A binder for this site on the DUF3168 domain-containing protein of Clostridium perfringens has to cover β-strands and flanking loops where greasy side chains alternate with amides and charges. Burying the former means finding partners for the latter. The starting design is a helical minibinder of 72 residues.

Target: MINKKLIKALKELNIPVLYATRGNKTTFPLVVFNFIESPKYYGNTESKLSEYELLLNVYVDKNQVFELVKKIEDLMRINRFIQLPKIGAKFDDTLNVFNQPLEFKILIDEGDN

Starting design: MTQAELTAKFKKEPPKDFRQMRHAMQDIIIKYGKKNPELATKKFEESIEGKSEEFREFAKRQFDKMLKIALQ

In silico complex, binder last:
């Protein structure tokens, strides 16, 4: 389960890591993630492999952006996620903090036996 | 376009529009999805205005999946 794998990978940050939406959380720093299942090869005899693209939004005060982002990137690399080229951080006027988008891929064998 | 043709197209070279669309989807859902899903849907439909019918159908399926998860 991709959502549990990501939450476990980032557990040591001791910050909220939320799936799909922040809900009512207004405390920062905060990570919200989503994933998109990419089309995969449907070989006629092979195990079914799914490629997940993970879209993380790291909400954090200006002074902590680089440090937290670096920690997240390191944890994701250690846990075998592959990072896509980074998009620049933006100030989020709605939440009044910076948002650093991060994108990763991971290949998962969905074998049901 | 068939599912297989669509898959091959996105694998070979992801369109700029597709990468932008998934960022727009996520931003809309994070900001509006739980509070006002009807507004989120409206803003999403506005974000894909002018795209081809095939692109819009593909984008809407992705958006509906993500919105459903956000509402759980």
């Amino acid at each position: 389960m991709i959502n549990k794998k990501l939450i476990k990978a980032l557990k040591e940050l001791n910050i909220p890591v939320l799936y799909a939406t922040r809900g009512n959380k207004t405390t920062f720093p905060l990570v919200v993630f989503n994933f998109i299942e990419s089309p995969k090869y449907y070989g006629n005899t092979e195990s079914k492999l799914s490629e997940y693209e993970l879209l993380l939004n790291v909400y954090v005060d200006k002074n902590q952006v680089f440090e937290l982002v670096k920690k997240i990137e390191d944890l994701m690399r250690i846990n075998r996620f592959i990072q896509l080229p980074k998009i620049g951080a933006k100030f989020d006027d709605t939440l009044n903090v910076f948002n650093q988008p991060l994108e990763f891929k991971i290949l998962i064998d969905e074998g049901d036996n | 376009m068939t599912q297989a043709e669509l898959t091959a197209k996105f694998k070979k070279e992801p369109p700029k529009d597709f990468r932008q669309m998934r960022h727009a989807m996520q931003d809309i859902i994070i900001k509006y999805g739980k509070k006002n899903p009807e507004l989120a849907t409206k803003k999403f439909e506005e974000s894909i205005e002018g795209k081809s019918e095939e692109f819009r159908e593909f984008a809407k399926r992705q958006f509906d999946k993500m919105l459903k998860i956000a509402l759980q």

All structures and binding outcomes here are computational predictions, not measurements. Each variant is compared with its parent, the best design up to that point, and every swap is in the binder.

## Variant 1: M66->H

M66, in helix 4, packs against target I36. With histidine, predicted affinity rises, and this becomes the parent. H66 hydrogen-bonds to target N34, suggesting that a polar ring suits this exposed amide. The binder also shifts, pairing its K11 with target E51, so the gain may not be purely local.

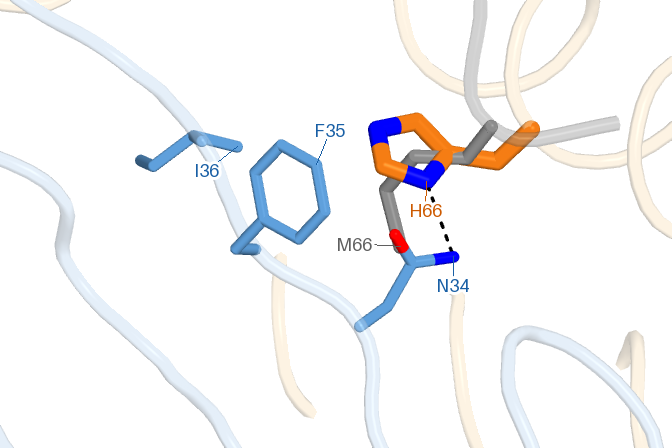
M66->H beside target N34, F35 and I36, with the old side chain gray, the new one orange and target residues blue. Dashes in these pictures mark polar contacts in a single prediction; a bond that most other predictions lack is treated as absent in the text.

## Variant 2: H23->W

H23, in helix 2, hydrogen-bonds to target E103 and lies against L55, I87 and P101. Predicted affinity falls, and no reliable pose emerges. The indole is probably too bulky to fit while preserving that bond.

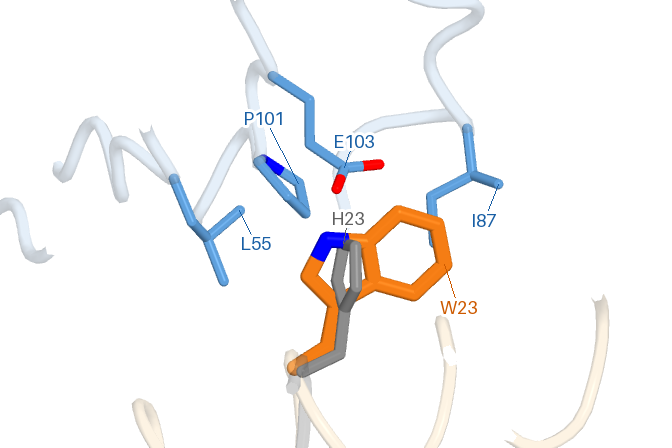
H23->W near target L55, I87, P101 and E103.

## Variant 3: H66->L

The parent's H66 touches and hydrogen-bonds to target N34. Leucine brings a steep fall in predicted affinity and leaves the pose uncertain. It cannot make that bond, and its branched shape may fit less easily than the original methionine.

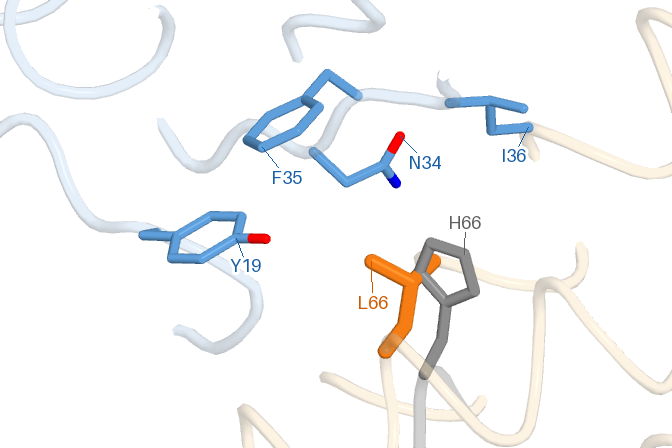
H66->L near target Y19, N34 and I36.

## Variant 4: R19->M

R19, in helix 2, forms a salt bridge with target E103 and a hydrogen bond to the P85 backbone. Predicted affinity falls sharply, with no dependable placement of the binder. Methionine keeps much of the length but lacks the charge and donors these contacts likely require.

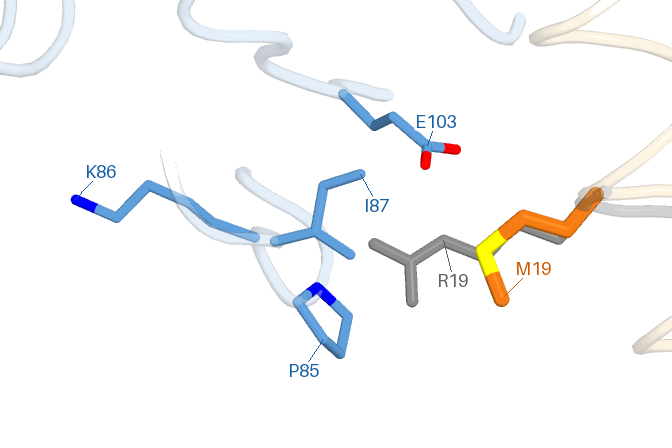
M at binder position 19 (R19->M), near target P85, I87 and E103.

## Variant 5: K35->Q

K35, in helix 2, has no stable contact, though in the starting design it lies near the like-charged target R22. Predicted affinity rises, and glutamine is carried forward. Q35 hydrogen-bonds to the target G23 backbone, while the backbones of binder I30 and K31 bond to target R22. Removing the positive charge plausibly lets this loop approach.

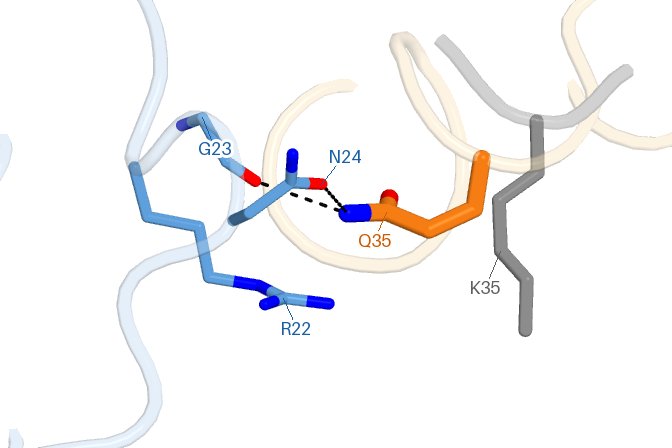
K35->Q beside target R22, G23 and N24.

## Variant 6: I30->N

I30, in helix 2, packs against target R22, V32, N57 and Y59. With asparagine, predicted affinity falls. N30 adds hydrogen bonds to target N57 and Y59, but binder R22 loses its salt bridge to target E53. The new bonds may not repay that loss and the reduced nonpolar cover.

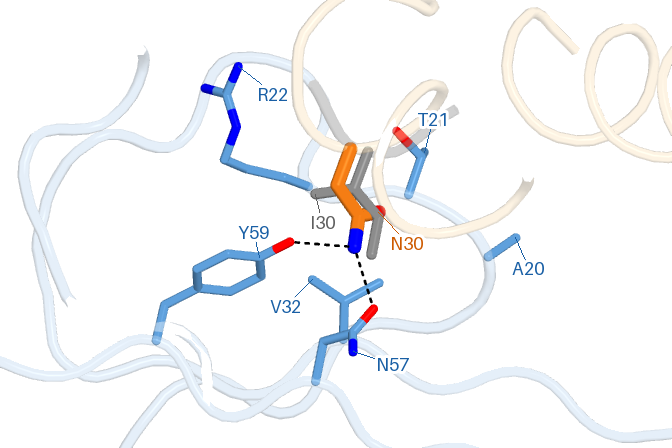
I30->N among target R22, V32, N57 and Y59.

## Variant 7: K11->I/R19->K/I69->T

Binder K11 forms salt bridges with target E51 and E53, R19 engages target E103 and P85, and I69 rests on target Y19. Predicted affinity falls steeply, and the model settles on no trustworthy pose. Lysine may be a poor substitute for arginine's forked head group, but any of the swaps could be responsible.

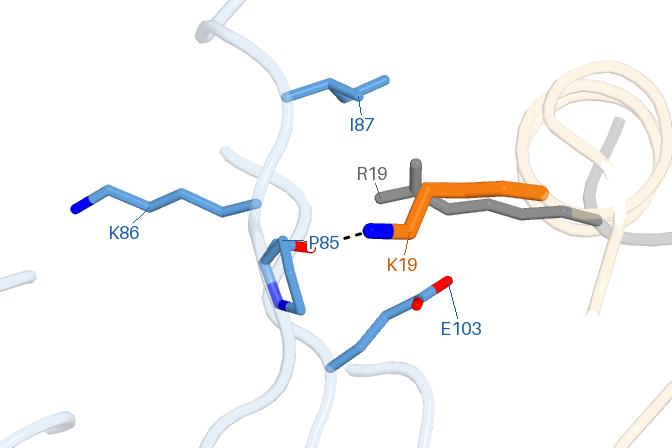
R19->K near target P85, I87 and E103.

## Variant 8: K31->S

K31, in helix 2, lies against target D92 and T94, and its backbone bonds to target R22. A large fall in predicted affinity follows. S31 makes no lasting contact, and binder I30 also loses hold of target R22. In this pose, lysine's reach and charge may steady that end of the helix.

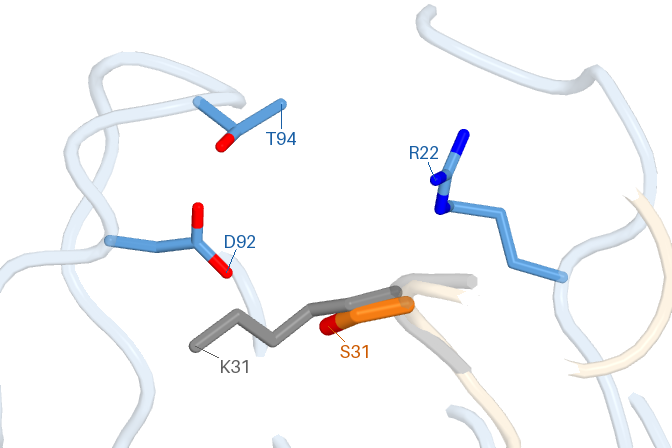
K31->S near target R22, D92 and T94.

## Variant 9: H23->K

H23 sits on target L55 and hydrogen-bonds to E103. Predicted affinity falls sharply, and the pose becomes unreliable. Although lysine could pair with glutamate, this result and the tryptophan one suggest that histidine's compact shape matters.

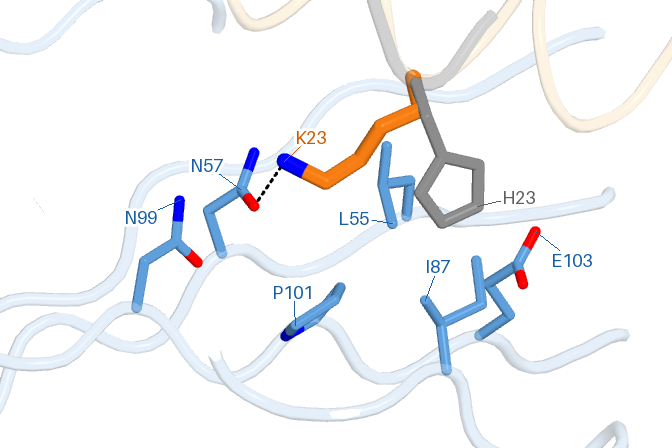
H23->K near target L55, P101 and E103.

## Variant 10: Q26->T

Q26, in helix 2, hydrogen-bonds to target N57 and the L55 backbone. The swap makes predicted affinity fall. T26 bonds to target N34 instead, and binder R22 loses target E53. Threonine is probably too short to span the original partners.

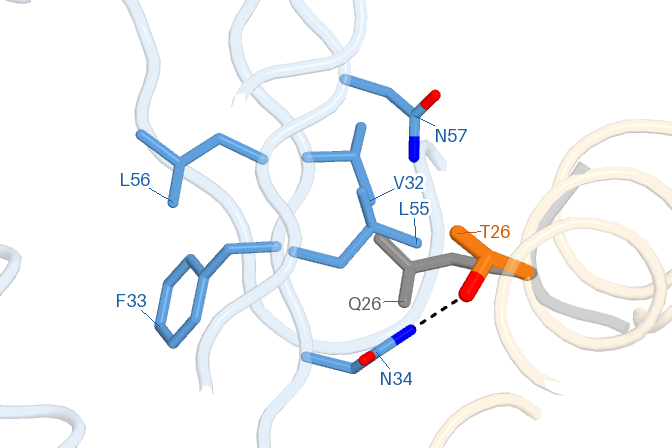
Q26->T beside target N34, L55 and N57.

## Variant 11: R19->E

R19 again starts paired with target E103 and the P85 backbone. Predicted affinity falls heavily, with no credible pose. Glutamate would put a negative charge beside target E103, likely turning attraction into repulsion.

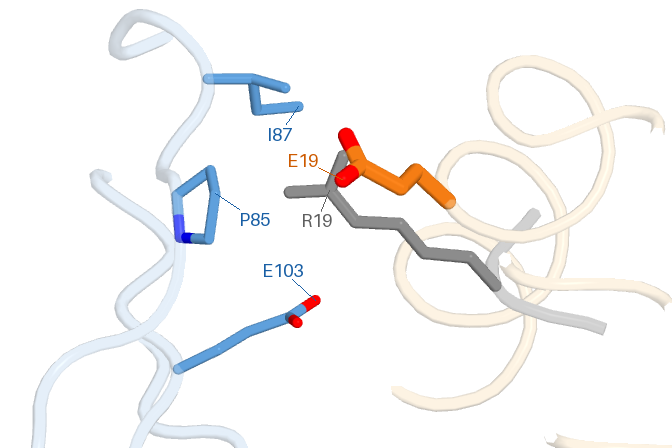
R19->E near target P85, I87 and E103.

## Variant 12: L6->I/I30->D/K31->S

L6, in helix 1, has no consistent contact. I30 covers target V32, N57 and Y59, K31 touches target D92 and T94, and both bond to target R22 through their backbones. Predicted affinity rises, and all three swaps enter the parent.

I6 packs on target L49, D30 hydrogen-bonds to target T21 and the R22 backbone, and S31 stays free. The binder shifts, bringing its F10 onto target E51 and I82, while K11 loses its salt bridges and R19 its bond to target P85. No single swap can be credited. K31->S was costly alone, so its effect seems to depend on context.

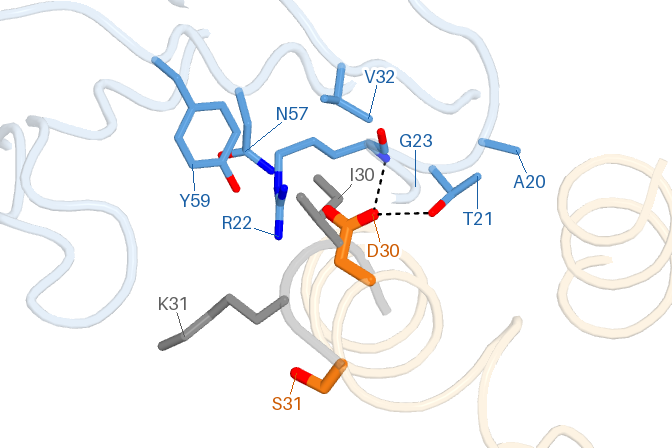
I30->D/K31->S near target T21, R22, V32 and Y59.

## Variant 13: D17->E

D17, in helix 2, has no steady partner on the target. Predicted affinity is essentially unchanged, and the parent stays. E17 is likewise unengaged, as might be expected for a similar side chain away from the interface.

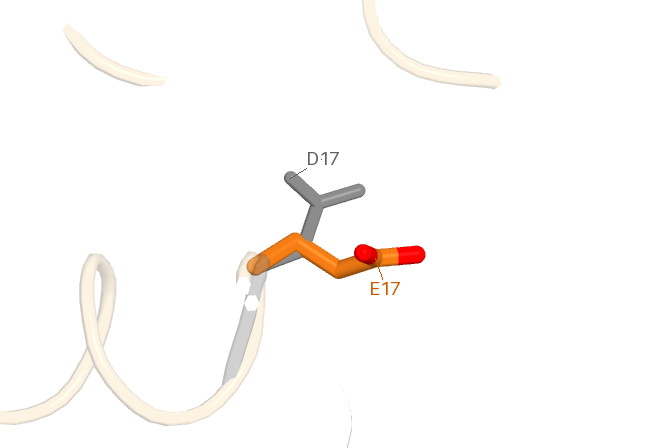
D17->E, with no target residue close enough to draw.

## Variant 14: D30->N/Y32->N/I69->V

D30 bonds to target T21 and the R22 backbone, Y32 has no regular contact, and I69 packs on target Y19 and A20. Predicted affinity falls a long way. N30 and V69 keep these partners and N32 has none, yet binder helix 1 loses packing on target L49 and I82. The local contacts neither explain this nor single out a swap.

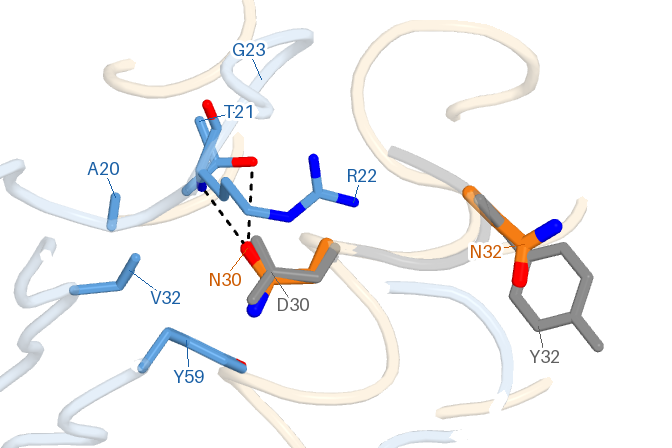
D30->N/Y32->N near target T21, R22 and G23.

## Variant 15: M1->R

The N-terminal M1 only grazes target Y41, T45, E46 and S47. Predicted affinity falls with arginine. R1 finds no stable partner, and binder Q3 leaves target L49, though these small changes offer little explanation.

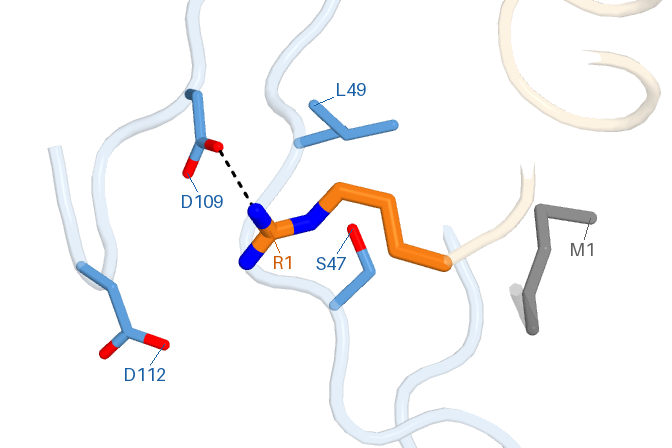
M1->R near target S47, L49, D109 and D112, with the old binder laid onto the new pose.

## Variant 16: R19->H

In this parent, R19 packs against target E103 and forms a salt bridge with it. The fall in predicted affinity is large. H19 only brushes E103, and binder F58 loses target P39. Shorter and mostly uncharged, histidine probably cannot sustain the pairing.

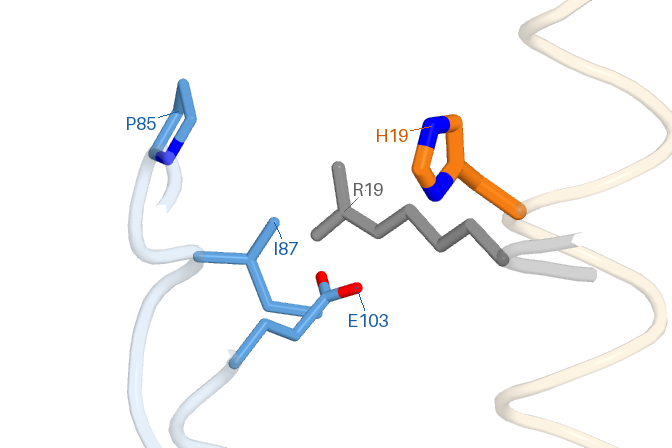
R19->H near target P85, I87 and E103.

## Variant 17: F18->Y

F18, in helix 2, packs against target I36, P39 and E53. Predicted affinity rises, and tyrosine is kept. Y18 still covers target I36 and P39, while binder I6 gains target Y42 and binder K9 engages target K40 and the Y41 backbone. The hydroxyl has no evident partner, so the benefit may come from a reseating of helix 1.

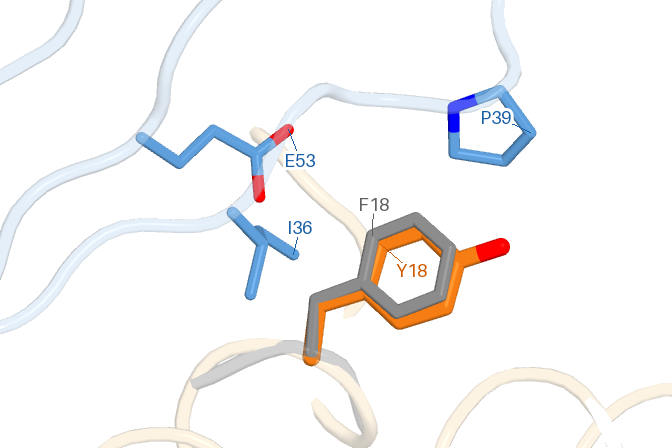
F18->Y beside target I36, P39 and E53.

## The resulting design

Variant 17 is the best overall, with a confidently modelled interface and predicted affinity far above the start. It carries L6->I/F18->Y/I30->D/K31->S/K35->Q/M66->H.

Final design: MTQAEITAKFKKEPPKDYRQMRHAMQDIIDSYGKQNPELATKKFEESIEGKSEEFREFAKRQFDKHLKIALQ

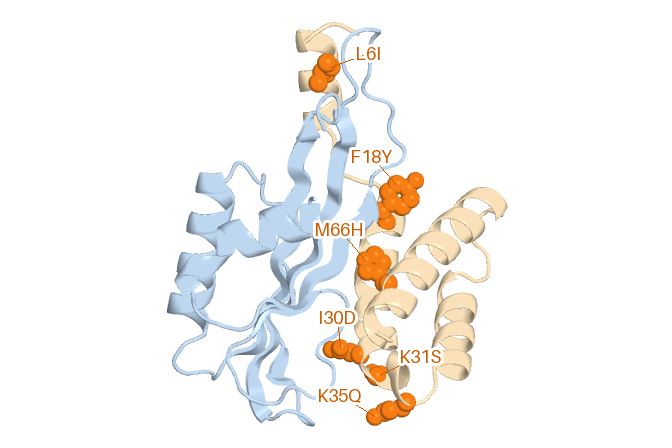
The final complex, with the target pale blue, the binder pale orange and side chains that differ from the start as orange spheres.

## What the target wants

The predictions favor a polar core on binder helix 2. Arginine at 19 and compact histidine at 23 both engage target E103, and long, neutral Q26 reaches target N57. Binder R22, never swapped, bridges target E53 and E103. On helix 4, a polar ring at 66 suits the strand around target N34.

Packing surrounds this core: tyrosine at 18 on target I36 and P39, I69 on target Y19 and A20, and I6 and F10 around target Y42, L49 and I82. Near the target's R22 loop, the predictions favor neutral glutamine over lysine at 35. Aspartate at 30 and serine at 31 are supported only together with I6 and the shifted pose.

The changes to avoid are replacing R19, putting tryptophan or lysine at 23, shortening Q26, and placing leucine at 66 or arginine at 1. Asparagine at 30 also shows that extra hydrogen bonds need not raise predicted affinity when other contacts are given up.